# Tuning a nanobody against aspartate ammonia-lyase

Target, a bacterial aspartate ammonia-lyase or one domain of it: MKISSNLTGIAGAHYVSAILSQKGFIAMLTSRNTKGIDILVSSENSFKSVGIQIKANRDSRRKGWLLSKKDENIESENLIYCFVNLKANELPDVYIVPSQLVAKTLKEEYQIWLNTPGKKGQARNDNPMRMFFANDEQLNKWEIIENLII

Starting nanobody: QVQLVESGGGSVQAGGSLRLSCVASGDTKYILAFGWFRQAPGKEREGVAALYLYGGKTYYADSVKGRFTVSLDNAKNTVYLQMNSLKPEDTALYYCAASNGYALSKLDPSKAKYWGQGTQVTVSA

The target site includes Pro98, helical stretches at Gln100–Glu109 and Glu137–Leu148, and loop residues such as Lys48 and Ile150. Numbering is sequential along each chain, without an antibody scheme. All structures and binding effects here are model predictions, not experimental findings. Changes always refer to nanobody residues, and their contact partners belong to the target. The template is the best design so far.

## 1. Tyr52Met/Tyr54Lys

Problem: In CDR2, Tyr52 rests against Asn147, and Tyr54 against Pro98 and Gln100. Does Tyr52Met/Tyr54Lys bind more tightly or more loosely?

Solution: Far more loosely, by prediction, with no reliable pose. Flexible chains may replace the rings poorly.

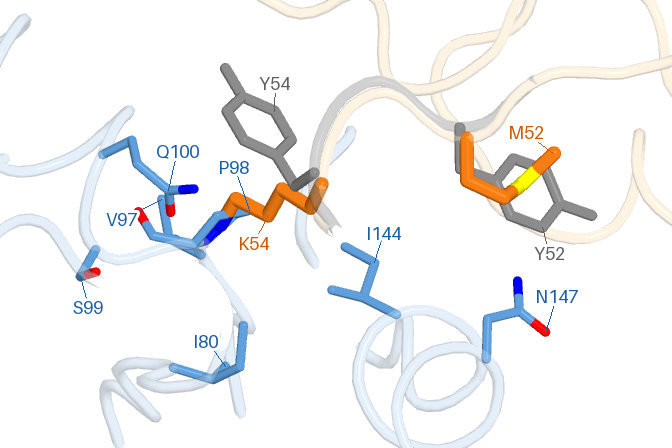
Tyr52Met/Tyr54Lys on the template's pose near Pro98, Gln100 and Asn147, with old side chains gray, new ones orange and target residues blue. In every panel, a dashed line is a polar contact in that particular model; the text counts only contacts that most of the models share.

## 2. Lys29Tyr/Lys57Phe/Gly101Asp

Problem: Lys29 (CDR1) touches Leu101 and Thr105 and salt-bridges Glu109. Lys57 (CDR2), near Lys48, hydrogen-bonds to the Asn147 and Ile150 backbones. Gly101 (CDR3) grazes Lys141 and Glu143. Does Lys29Tyr/Lys57Phe/Gly101Asp weaken the interaction?

Solution: Yes, predicted binding collapses, and the pose is uncertain. Neither ring can reproduce its lysine's charged interactions, though no single change can be blamed.

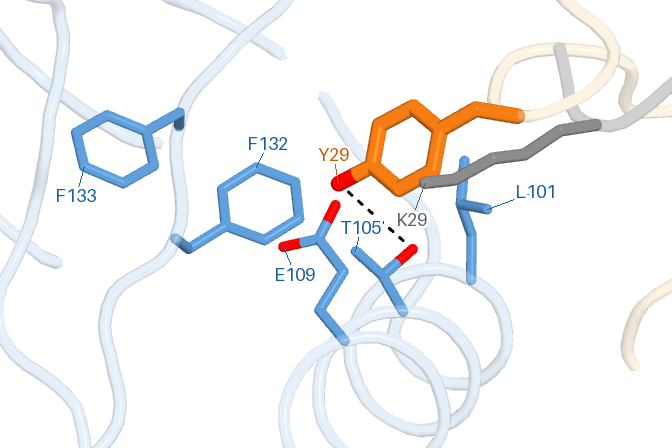
Lys29Tyr beside Leu101, Thr105 and Glu109.

## 3. Ala103Arg

Problem: Ala103 (CDR3) has no lasting contact. Which way, if any, does Ala103Arg move binding?

Solution: Downward, the model predicts. Without a dependable pose, contacts cannot explain why.

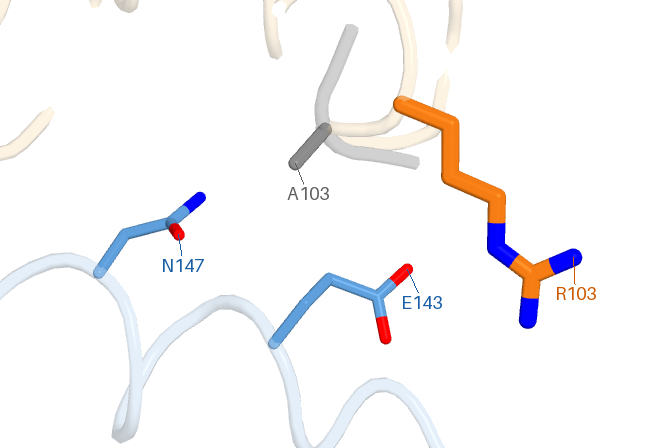
Ala103Arg near Glu143 and Asn147.

## 4. Tyr54Asn/Ala103Arg/Lys113His

Problem: Tyr54 covers Pro98 and Gln100, Ala103 is free, and Lys113 (CDR3) pairs with Glu137. Is Tyr54Asn/Ala103Arg/Lys113His better, worse or the same?

Solution: Much worse in prediction, with no settled pose. Losing a ring or a salt bridge may compound the cost of Arg103.

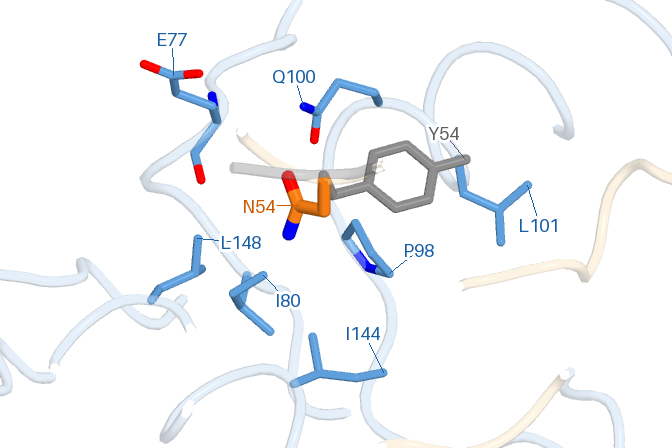
Tyr54Asn on the template's pose near Pro98 and Gln100.

## 5. Gly55Asn

Problem: Gly55 (CDR2) brushes Glu77 and Leu148. Estimate whether Gly55Asn improves, impairs or maintains binding.

Solution: It likely impairs predicted binding, and no clear pose emerges. A side chain here may require the loop to rearrange.

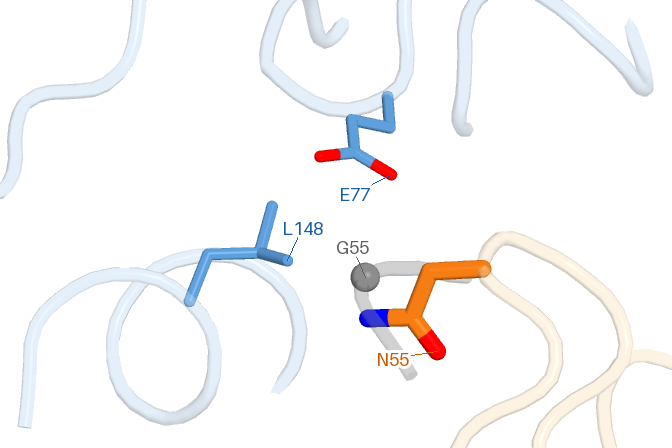
Gly55Asn beside Glu77 and Leu148.

## 6. Lys29Arg/Tyr54Arg

Problem: Lys29 pairs with Glu109, and Tyr54 lies against Pro98 and Gln100. Is the hold tighter or looser with Lys29Arg/Tyr54Arg?

Solution: The predicted hold is far looser, and the pose unresolved. Position 29 keeps its charge, so the lost ring is the likelier cause.

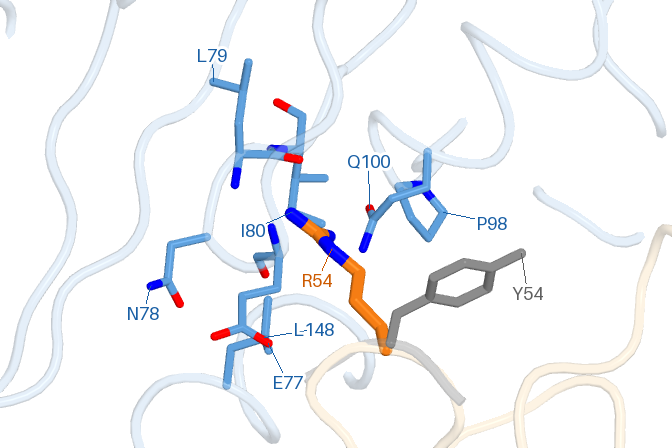
Tyr54Arg on the template's pose near Glu77, Pro98 and Gln100.

## 7. Gly101Ser

Problem: Gly101 only skims Lys141 and Glu143. Does Gly101Ser weaken the interaction?

Solution: No, the modelled interaction tightens greatly, and this becomes the template. Ser101 itself adds little contact. However, the nanobody's Tyr30 gains a hydrogen bond to Asn135 and packing against Glu137, and its Asn100 backbone bonds to Lys141, while Lys29 leaves Thr105. Replacing flexible glycine may steady CDR3.

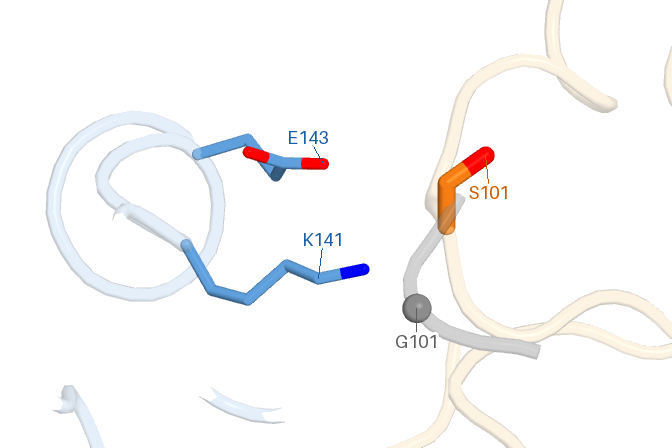
Gly101Ser near Lys141 and Glu143, with the old binder laid onto the new pose.

## 8. Lys57Arg/Ser101Val

Problem: Lys57 bonds to the Asn147 and Ile150 backbones, while Ser101 grazes Lys141 and Glu143. In what direction does Lys57Arg/Ser101Val move binding?

Solution: Sharply downward, as computed. The pose shifts: Arg57 bonds to Asn78 instead and sits near positive Lys48, while Val101 leans on Lys141. The new Asn100 bond and Tyr30 packing disappear, which may account for the drop.

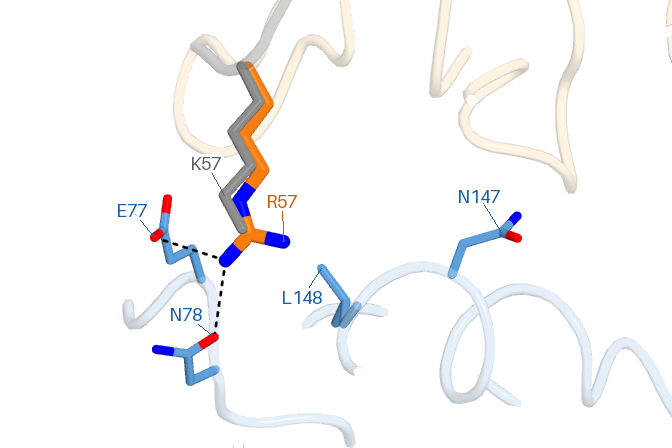
Lys57Arg near Asn78 and Asn147, with the old binder laid onto the new pose.

## 9. Gly55Val/Ser101Val

Problem: Gly55 hardly reaches Leu148, and Ser101 hardly reaches Lys141 and Glu143. Is Gly55Val/Ser101Val better, worse or the same?

Solution: About the same in prediction, so the template stays. Val55 packs against Leu148, and Val101 against Lys141, Glu143 and Ile144. These gains may be offset as Tyr52 and Lys57 lose contacts with Asn147.

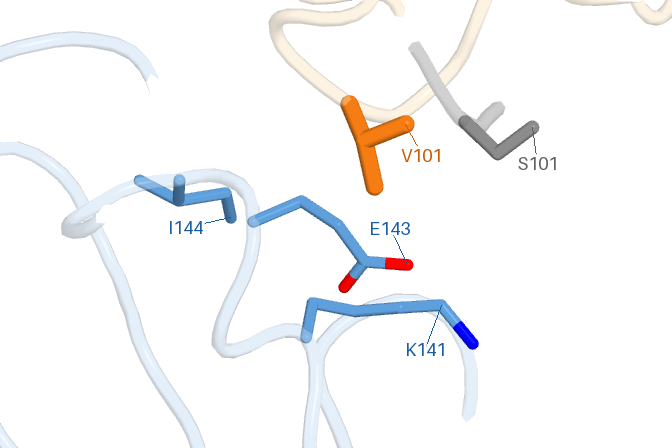
Ser101Val beside Lys141, Glu143 and Ile144.

## 10. Tyr54Phe/Tyr102Glu

Problem: Tyr54 meets Pro98 and Gln100, and Tyr102 (CDR3) lies across Glu143, Ile144 and Asn147. Does Tyr54Phe/Tyr102Glu improve, impair or maintain binding?

Solution: It is expected to impair binding severely, leaving no trustworthy pose. Glu102 plausibly contributes by replacing a broad ring with negative charge beside Glu143.

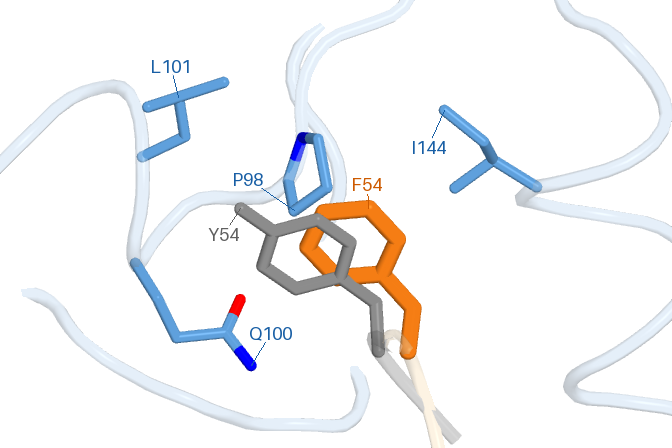
Tyr54Phe on the template's pose near Pro98 and Gln100.

## 11. Tyr54Phe/Gly55Val/Ser101Val

Problem: Tyr54 contacts Pro98 and Gln100, Gly55 skims Leu148, and Ser101 skims Lys141 and Glu143. Does Tyr54Phe/Gly55Val/Ser101Val bind more tightly or more loosely?

Solution: More loosely, the model says. In a shifted pose, both valines pack and Phe54 meets Gln100 and Leu101, but Lys57 loses both backbone bonds. Only Phe54 separates this from design 9, suggesting that the tyrosine hydroxyl matters.

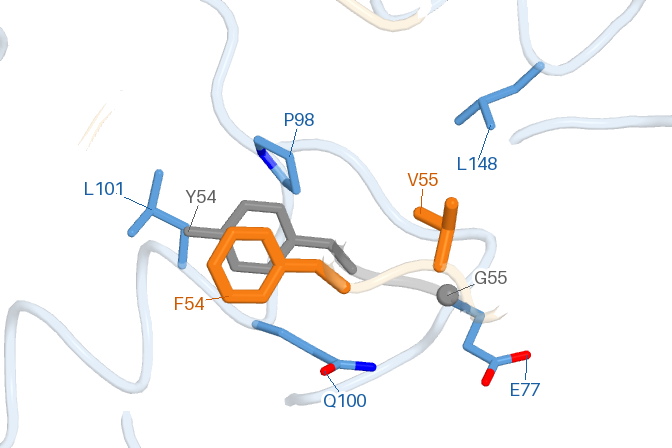
Tyr54Phe/Gly55Val near Pro98, Gln100 and Leu148, with the old binder laid onto the new pose.

## 12. Lys29Arg/Ser105Lys

Problem: Lys29 now scarcely reaches Leu101 and Glu109, and Ser105 (CDR3) has no stable partner. Does Lys29Arg/Ser105Lys weaken the interaction?

Solution: No, the predicted interaction tightens, and both changes enter the template. Arg29 packs against Leu101 and salt-bridges Glu109, Lys105 finds no lasting partner, and Tyr52 leaves Asn147. Arginine's reach may explain the gain, though it is not tested alone.

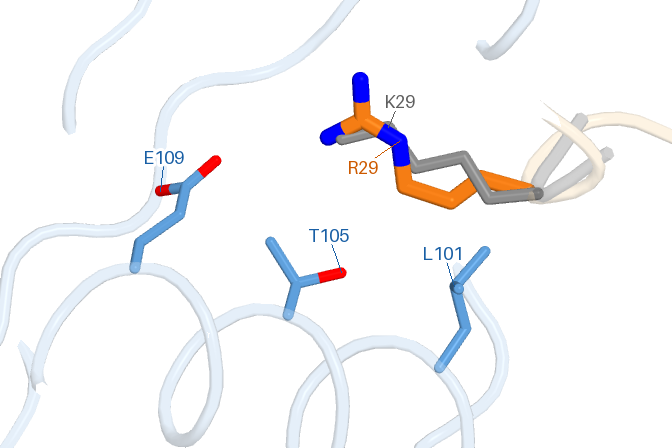
Lys29Arg beside Leu101, Thr105 and Glu109.

## 13. Leu32Tyr

Problem: Leu32 (CDR1) sits against Ile144. Which way does Leu32Tyr move binding?

Solution: Steeply downward, by prediction. Tyr32 touches Lys141 as well as Ile144, but Lys57 loses contacts with Asn147, and Tyr102 loses a backbone bond to Glu143. The larger ring probably crowds the interface.

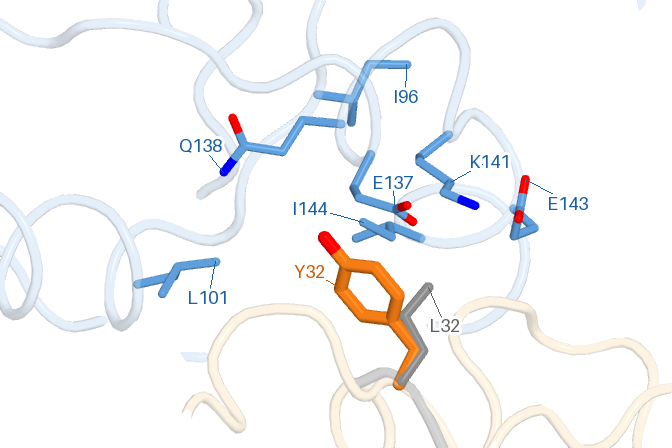
Leu32Tyr among Lys141, Glu143 and Ile144.

## 14. Gly55Val

Problem: Gly55 lightly touches Asn147 and Leu148. Is Gly55Val alone better, worse or the same?

Solution: Worse, as modelled. Val55 packs against Leu148, but the pose shifts and Arg29 loses Leu101 and Glu109. The local gain seems to cost more elsewhere.

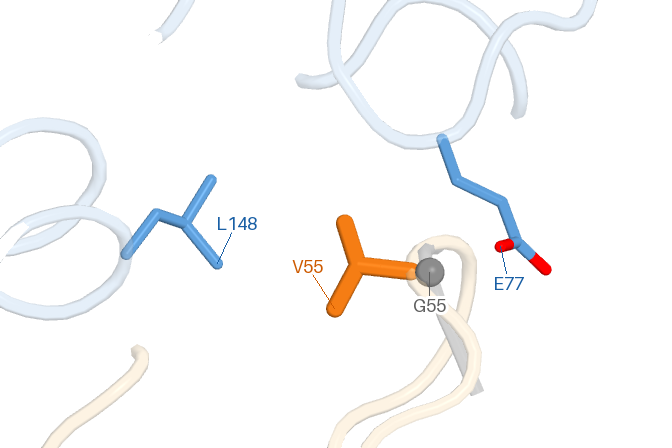
Gly55Val near Glu77 and Leu148, with the old binder laid onto the new pose.

## 15. Gly55Val/Ser99Asp/Ser101Val

Problem: Gly55 brushes Asn147 and Leu148, Ser99 (CDR3) has no regular partner, and Ser101 grazes Lys141 and Glu143. Estimate whether Gly55Val/Ser99Asp/Ser101Val improves, impairs or maintains binding.

Solution: It likely improves predicted binding, and all three changes are kept. In a shifted pose, Val55 meets Leu148, while Val101 packs against Lys141, Glu143 and Ile144 and bonds through its backbone to Asn147. Lys57 gives up its bonds to Asn147, but Arg29 keeps its salt bridge. Asp99 makes no steady contact, so its role is unclear. The CDR3 changes may together accommodate Val55.

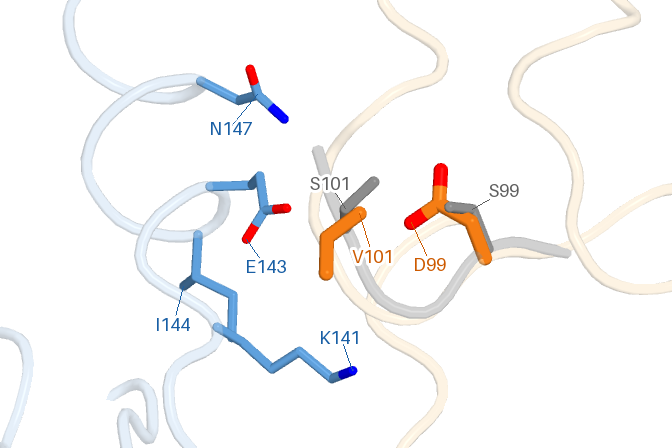
Ser99Asp/Ser101Val near Lys141, Glu143, Ile144 and Asn147, with the old binder laid onto the new pose.

## What this target wants

Design 15 is the best overall, with a confidently modelled interface and far better predicted binding than the start. It carries Lys29Arg/Gly55Val/Ser99Asp/Gly101Val/Ser105Lys.

Final nanobody: QVQLVESGGGSVQAGGSLRLSCVASGDTRYILAFGWFRQAPGKEREGVAALYLYVGKTYYADSVKGRFTVSLDNAKNTVYLQMNSLKPEDTALYYCAADNVYALKKLDPSKAKYWGQGTQVTVSA

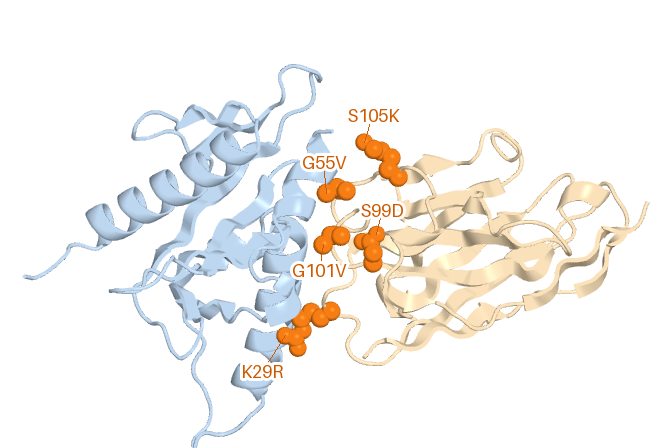
The final complex, with the target pale blue, the nanobody pale orange and changed side chains as orange spheres.

The predictions favor a hydrophobic core of Leu32, Tyr54, Val101 and Tyr102 over the target's Pro98, Leu101, Ile144 and Leu148. Around it, they favor positive side chains at nanobody positions 29 and 113, facing Glu109 and Glu137. Hydrogen bonds complete the interface: Tyr30 to Asn135, Asn100 to Glu137, and Lys105 to the Ile150 backbone, despite nearby Lys48.

Nanobody position 101 does well with a small, uncharged side chain, while valine at 55 pays off only alongside CDR3 changes. The predictions discourage tyrosine at 32, asparagine at 55 and arginine at 103. Every design replacing Tyr54, Lys57 or Tyr102 also fares worse, though always with other changes present.